The target was a periplasmic heavy metal sensor from a Gemmatimonadales bacterium, and the sequence used may be only one of its domains.

Target sequence: MRKSYILYLVLVLGPFGLANAQRPDTTSARADSLRTQIEERFASRAQETMGLTDDQTAKLRATSQQFSGRRGQLRDRKMRLREALTSQLQPGVAANQDSVARLTDAMIELRLAEAQLSRDEIKEQSRFLTPVQRAQLYVMRERFAHRVKEVHGHRGEMGRHHGGHRGEMDGRQPERPRSRQRPPTSQ

The site lay almost entirely on helices, in three stretches of the chain: Thr27 to Thr49, Arg71 to Met79, and Met140 to Arg155, with His161 in a loop nearby. It was rich in arginine, with a few acidic residues (Asp32, Glu39, Asp76, Glu150) and apolar side chains such as Ile38, Phe42, Phe144 and Val148 among them. The binder was a minibinder of 63 residues folded as three helices, and the first template was the following.

Starting binder sequence: DKSEKKEKFALEIFDALFNDPDEAKKVLKEFEKLVKEASDDDDDDDDFEEFYDETFYAFEKVI

Structure prediction before any mutation:
């Protein structure tokens, strides 16, 4: 049953995404809808697991949406800093010492900003969750984060590269930009 | 709507992560295979990678 949905999704999404727009308005709206649905599903799981009332669940969802954008921005910044630092530290690259120092300092400031975000979120959640419920939420998030990382690491073994070589280091670098753009289709 | 079906697949992966991460890996692998089989070579890798990035970005926001 569910595999039929996947086939329809793939076939239908291919032909129409980019033909009309200079601006990413429809694609951005779909990405925001997915994030909202994941946040709603997470709140429903929290309700089941921790025995939250409907009122607590609604407040958890609202708080999650309140902080979701800030978490995303910090995550995007972390990825950019890691990429920049990795580029400086590649074998054979003459690293710029001042750039490395600034990148390392920025990584530390990012960790501080992440801790401040967590503290702000805990403060908001404590207005409607008991300390035990808050701890249960923490454990649930940590377990989920671990499982996300496990799946992410397994994906590295799938050989996603165009080209079919065994050695990714033999390698062809990916030449396509990775973006939210959909290619013009399947023709 | 057609993006609704993509979202339902992402939610299936989400639910699997709560049950068994090996189930989530299987669901993700099946979707990648279906994307590759439904279309031409290179463009479908970009579609799957975009789906993957959007989906896991959404997962990271609840962490």
């Amino acid at each position: 049953m569910r595999k039929s949905y996947i086939l329809y999704l793939v076939l239908v999404l291919g032909p129409f995404g980019l033909a009309n727009a200079q601006r990413p308005d429809t694609t951005s709206a779909r990405a925001d809808s997915l994030r909202t649905q994941i946040e709603e599903r997470f709140a429903s799981r929290a309700q089941e697991t921790m025995g939250l009332t409907d009122d607590q669940t609604a407040k958890l969802r609202a708080t999650s949406q309140q902080f979701s954008g800030r978490r995303g921005q910090l995550r995007d910044r972390k990825m950019r800093l890691r990429e920049a630092l990795t580029s400086q530290l590649q074998p054979g690259v003459a690293a710029n010492q001042d750039s490395v120092a600034r990148l390392t300092d920025a990584m530390i400031e990012l960790r501080l900003a992440e801790a401040q975000l967590s503290r702000d979120e805990i403060k908001e959640q404590s207005r409607f969750l008991t300390p035990v419920q808050r701890a249960q939420l923490y454990v649930m998030r940590e377990r989920f984060a671990h499982r996300v990382k496990e799946v992410h690491g397994h994906r590295g073994e799938m050989g996603r590269h165009h080209g079919g070589h065994r050695g990714e280091m033999d390698g062809r670098q990916p030449e396509r930009p990775r973006s939210r753009q959909r290619p013009p289709t399947s023709q | 709507d057609k993006s609704e079906k993509k979202e339902k697949f992402a939610l299936e992966i989400f639910d699997a992560l709560f049950n068994d991460p090996d189930e989530a890996k299987k669901v993700l692998k099946e979707f990648e295979k279906l994307v590759k089989e439904a279309s031409d070579d290179d463009d479908d890798d970009d579609d799957f990678e975009e789906f993957y990035d959007e989906t896991f970005y959404a997962f990271e926001k609840v962490i």

Structures and binding outcomes alike were estimated by computation, from predicted interfaces, and none has been measured.

The first variant carried three substitutions: Leu28 to Tyr in helix 2, and Asp43 to Asn and Glu54 to Asp in helix 3. It was predicted to score below the template, which was kept. Leu28 had only grazed the target's Val151, whereas Tyr28 lay against Val151 and Arg155. Residue 43 touched nothing in either form, and residue 54 made only light contacts. The fall may instead reflect a shift in the pose, in which the binder's Phe18 lost its apolar contacts with Phe42 and Phe144.

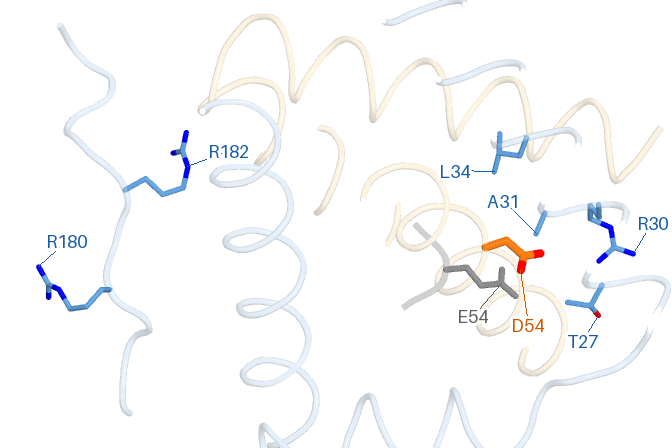
Glu54 to Asp in the binder, near target residues Thr27, Arg30, Ala31 and Leu34; the old side chain is gray, the new one orange and the target's residues blue. These views use one predicted model apiece and draw its polar contacts as dashes; only those that persist from model to model count as bonds in the text.

The next variant combined Lys29 to Val and Ala38 to Phe, both in helix 2. Its predicted score was about level with the template's, so neither substitution was adopted. Lys29 had rested against the target's Met158, a contact that Val29 did not keep. Residue 38 faced away from the target before and after. The Met158 contact therefore seems to have contributed little, although the pairing leaves that unproven.

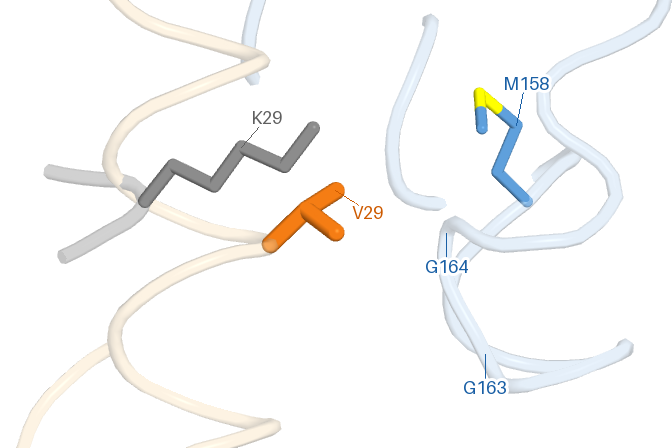
Lys29 to Val in the binder, with target residues Met158, Gly163 and Gly164.

In helix 3, Asp46 to Arg was then paired with Val62 to Met. No real change was computed, and the template stayed in place. Val62 had lain against the target's Ile38, Glu39, Phe42 and Phe144, with its backbone hydrogen-bonded to Arg141; Met62 kept only Ile38. Residue 46 had no contact in either form. The contacts do not explain why so much could be lost at position 62 without a predicted penalty.

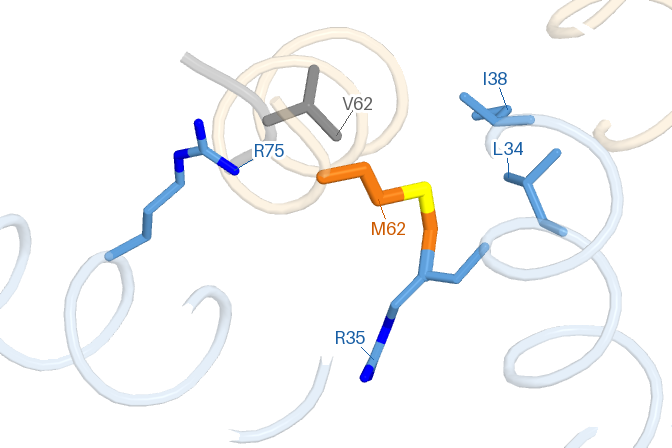
Val62 to Met, with the old binder laid onto the new pose, near target residues Leu34, Arg35, Ile38 and Arg75.

Position 62 was changed again in a variant joining Val62 to Tyr with Lys5 to Ile in helix 1 and Glu50 to Asn in helix 3. This too was expected neither to help nor to hurt, and the template was retained. Tyr62 kept Ile38, Glu39, Phe42 and the backbone hydrogen bond to Arg141, but lost Phe144. Glu50 gave up a faint touch on Thr27, and residue 5 had no partner at any point. A polar hydroxyl on the new ring may have offset the benefit of its size.

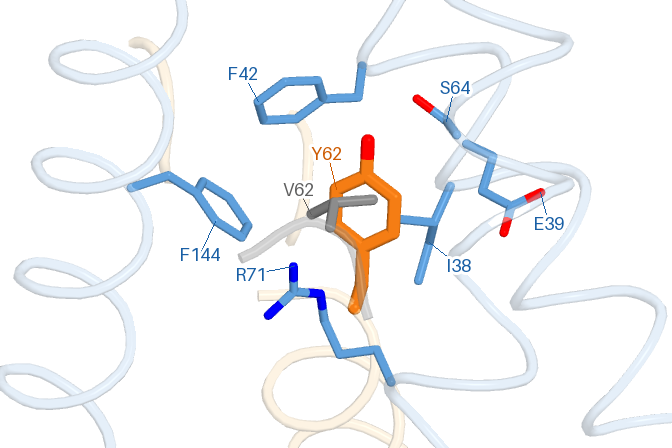
Val62 to Tyr in the binder, facing target residues Ile38, Glu39, Phe42 and Phe144.

Three substitutions came next: Phe18 to Tyr at the end of helix 1, Lys25 to Tyr in helix 2 and Glu54 to Asp in helix 3. Together they were computed to be unfavorable, and the template was unchanged. Tyr18 held on to Arg45, Met140 and its backbone hydrogen bond to Arg147, but lost Phe42 and Phe144. Tyr25 exchanged a salt bridge with Glu150 for a hydrogen bond to the backbone of His154 and contacts with His154, Arg155 and Met158. Losing the charge pairing with Glu150 is one likely cause, though the three changes cannot be separated.

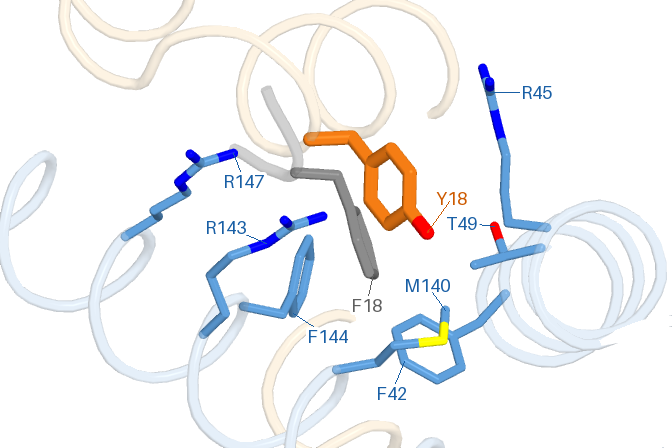
Phe18 to Tyr in the binder, beside target residues Phe42, Arg45, Met140, Phe144 and Arg147.

The following variant joined Asp15 to Ala in helix 1 with Phe59 to Leu in helix 3. It was predicted to score above the template, and both substitutions were carried forward. Asp15 had formed salt bridges with the target's Arg41 and Arg45; Ala15 merely brushed Arg45. Leu59 still met Ile38, Phe144 and Val148, just as Phe59 had. Since losing a salt bridge would not normally help, the smaller apolar side chain at 59 is the likelier source of the gain, but no variant tested it alone.

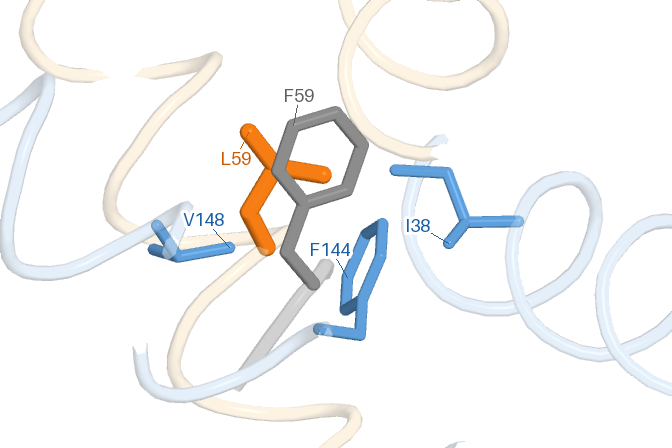
Phe59 to Leu in the binder, against target residues Ile38, Phe144 and Val148.

On this new template, Phe18 to Trp in helix 1 was combined with Tyr52 to Ser in helix 3. The pair was expected to hurt binding badly, and the template stood. Phe18 had been set among Phe42, Arg45, Met140 and Phe144. Tyr52 had hydrogen-bonded to His152, including its backbone, and lain against His152, Arg155 and Arg160. The variant's placement was too uncertain for its contacts to be read. Serine is too small to replace the broad contact of a tyrosine, which may account for part of the drop.

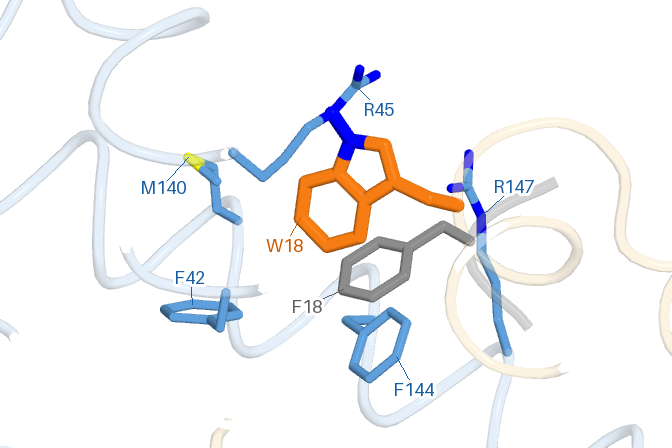
Phe18 to Trp in the binder, with target residues Phe42, Arg45, Met140, Phe144 and Arg147.

Two helix 2 substitutions followed, Pro21 to Asn and Glu32 to Lys. The variant was predicted to score far below the template and was not kept. Pro21 had touched Arg147 and Glu150; Asn21 kept Arg147 and formed a hydrogen bond to Glu150. Glu32 had come only lightly near Arg160, and Lys32 met nothing. Placing a positive charge near an arginine is plausibly unfavorable, yet these modest changes in contact do not account for so large a fall.

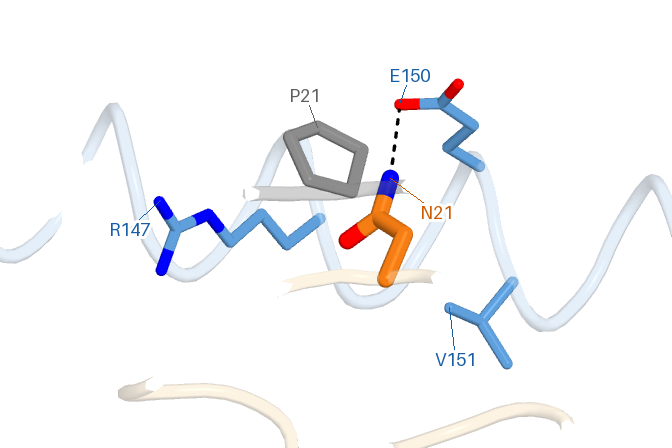
Pro21 to Asn in the binder, near target residues Arg147, Glu150 and Val151.

A further variant changed Leu17 to Asn in helix 1, Glu32 to Arg in helix 2 and Glu50 to Arg in helix 3. It was computed to be strongly unfavorable, leaving the template as it was. Leu17 had sat against Phe144 and Arg147, with a backbone hydrogen bond to Arg147, while Glu50 had by now formed a salt bridge with Arg30. No trustworthy pose was predicted for the variant. Two acids had become arginines beside target arginines, so charge repulsion is a reasonable suspicion, with the separate effect of Asn17 unknown.

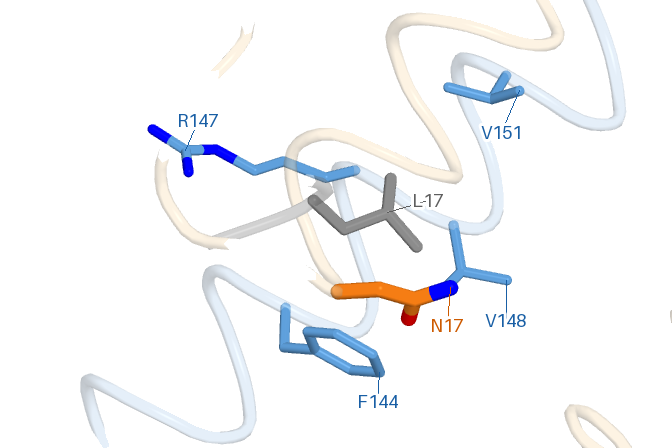
Leu17 to Asn, with the variant laid onto the earlier design's pose, near target residues Phe144, Arg147, Val148 and Val151.

The next variant returned Ala15 to Asp in helix 1 and changed Glu60 to Leu and Val62 to Phe in helix 3. It was predicted to score above the template, and all three substitutions were carried forward. Asp15 regained its salt bridges with Arg41 and Arg45, and Leu60 settled against Val148. Val62 had been touching only Ile38; Phe62 reached Ile38, Glu39, Phe42, Arg141 and Phe144, with its backbone hydrogen-bonded to Arg141. Elsewhere, Glu32 paired with Arg155 and Lys61 with Asp32. The large apolar ring at 62 probably contributed, but the gain belongs to the set.

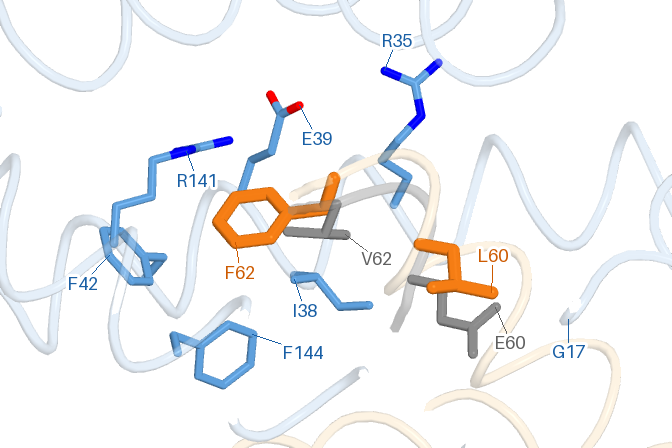
Val62 to Phe and Glu60 to Leu in the binder, with target residues Ile38, Glu39, Phe42, Arg141 and Phe144.

Against this template, Asp20 to Ser in the first loop was tried with Thr55 to Val and Ala58 to Gln in helix 3. The combination was expected to hurt, and the template did not change. Residues 20 and 55 kept the same slight contacts, with Arg147 and Leu34. Ala58 had nestled against Ala31, Leu34 and Arg35; Gln58 lost Arg35, and nearby Lys61 lost its salt bridge with Asp32. A longer, polar side chain may simply have suited this close contact less well than alanine.

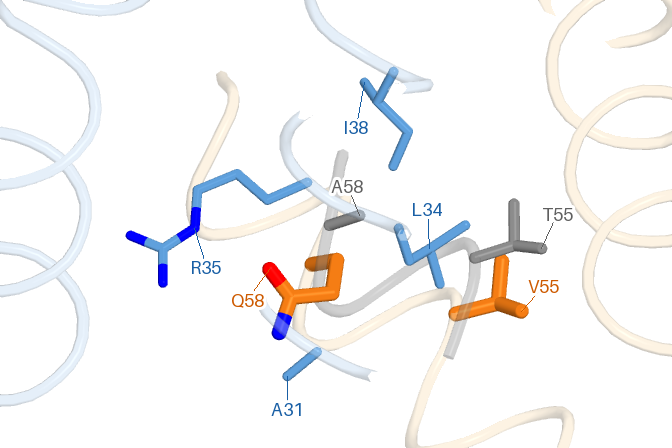
Ala58 to Gln and Thr55 to Val in the binder, facing target residues Ala31, Leu34, Arg35 and Ile38.

Leu11 to Asp in helix 1, Asp20 to Ser in the loop and Leu28 to Ile in helix 2 made up another variant. It was predicted to score below the template, which was retained. Leu11 had covered Gln37 and Arg41. Asp11 formed a salt bridge with Arg41 but lost Gln37. Ser20 and Ile28 made only faint contacts, much as their predecessors had. The added charge pairing evidently did not make up for whatever the set had cost, perhaps including leucine's apolar bulk.

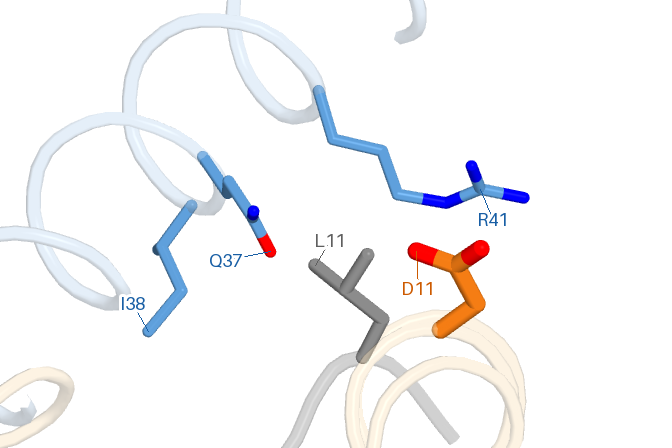
Leu11 to Asp in the binder, near target residues Gln37, Ile38 and Arg41.

Ala16 to Gly in helix 1 was next joined with Lys25 to Glu in helix 2. The outcome was computed to be unfavorable, and neither change was kept. Residue 16 touched nothing in either form. Lys25 had formed a salt bridge with Glu150 and lain against Val151 and His154, whereas Glu25 retained only Val151. An acid facing Glu150 would be expected to repel it, a likely reason for the decline.

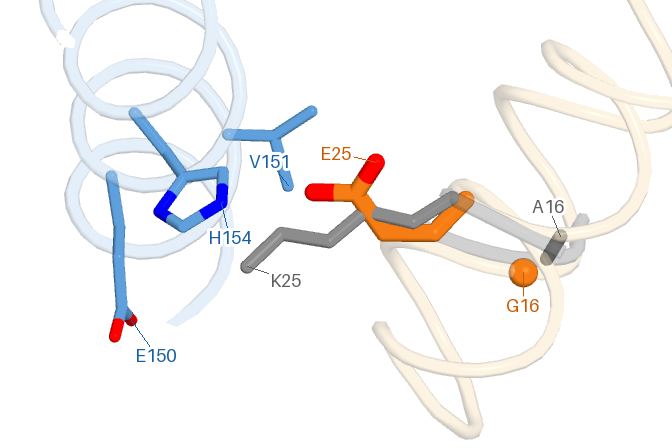
Lys25 to Glu and Ala16 to Gly in the binder, with target residues Glu150, Val151 and His154.

Another variant held Ala10 to Val in helix 1, Asp20 to Ser in the loop and Asp53 to Ser in helix 3. It was predicted to score below the template, which stayed as before. Val10 kept Ala10's contact with Leu34 and added Ile38, so the contacts at that position do not explain the loss. Residue 20 still only skimmed Arg147, and residue 53 had no partner. With the shifted pose, however, Glu32 lost its salt bridge with Arg155, which may have mattered.

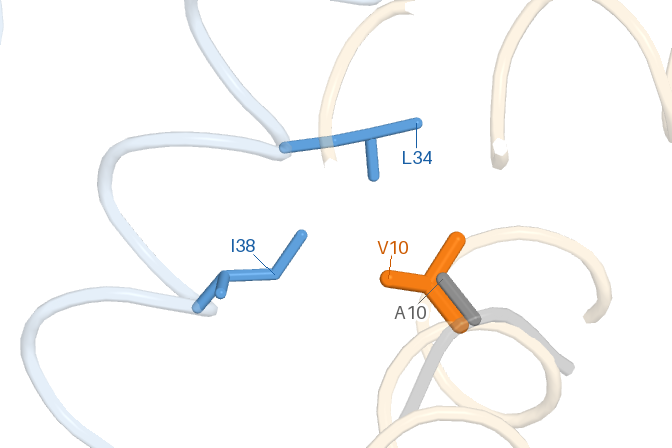
Ala10 to Val in the binder, against target residues Leu34 and Ile38.

Finally, Leu11 to Asp was paired with Phe18 to Met, both in helix 1. The variant was expected to bind less well than the template, and neither substitution was adopted. Met18 preserved every contact of Phe18, including the backbone hydrogen bond to Arg147. Asp11 again gained a salt bridge with Arg41 and lost Gln37. Elsewhere, Asp47 paired with Arg30 while Glu32 lost Arg155. That lost charge pairing is a possible cause, but the two substitutions cannot be told apart.

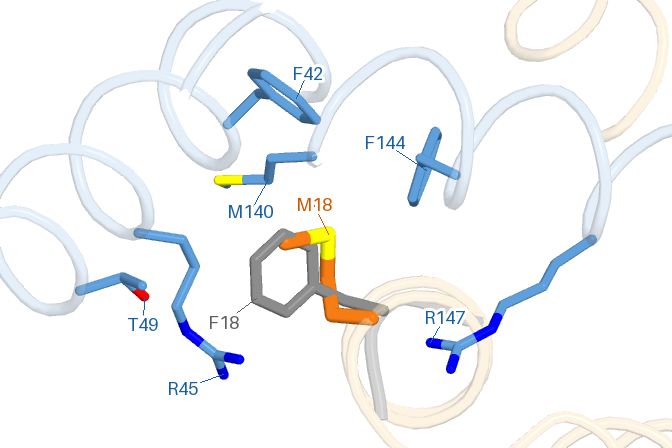
Phe18 to Met in the binder, among target residues Phe42, Arg45, Met140, Phe144 and Arg147.

The best design overall was therefore the template that had combined Asp15, Leu59, Leu60 and Phe62. It differed from the starting binder by Phe59 to Leu, Glu60 to Leu and Val62 to Phe, and was predicted to score far above it.

Final binder sequence: DKSEKKEKFALEIFDALFNDPDEAKKVLKEFEKLVKEASDDDDDDDDFEEFYDETFYALLKFI

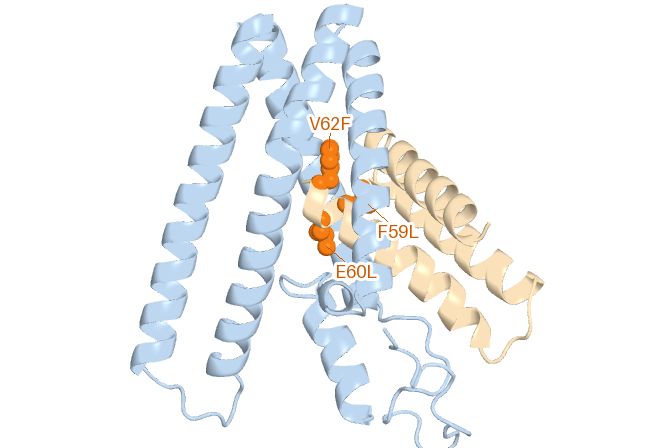
The whole final complex, with the target in pale blue, the binder in pale orange and the side chains that differ from the start as orange spheres.

Taken together, the predictions favored a binder with an apolar core and charges matched around it. The core was formed by Phe14, Leu17, Phe18, Leu59, Phe62 and Ile63, gathered about the target's Ile38, Phe42, Phe144 and Val148. At position 62, phenylalanine appeared in an improved set, while methionine and tyrosine brought no change. At 18, every set that replaced phenylalanine was predicted to be worse, and asparagine at 17 belonged to a set that fell sharply. Leucine was favored at 59 and 60, though only in combination with other changes.

Around that core, the target's arginines called for acids: Glu50 and Glu54 near Arg30, and Glu32 and Glu49 near Arg155. Basic replacements at 32 and 50 occurred only in sets with large predicted losses. Asp15 paired with Arg41 and Arg45, but its value remained unsettled, because both its removal and its return accompanied gains. Lys25 suited Glu150, and Lys61 suited Asp32 and Asp76; tyrosine or glutamate at 25 came with losses.

Tyr52 was worth keeping beside His152, as were Leu11 over Gln37 and Arg41 and the small Ala58 against Ala31 and Leu34. What the predictions advised against was a polar group in the apolar core, a charge facing its like, or a salt bridge bought with apolar contact, as at position 11. Most of these lessons rest on substitutions made together, and so remain provisional.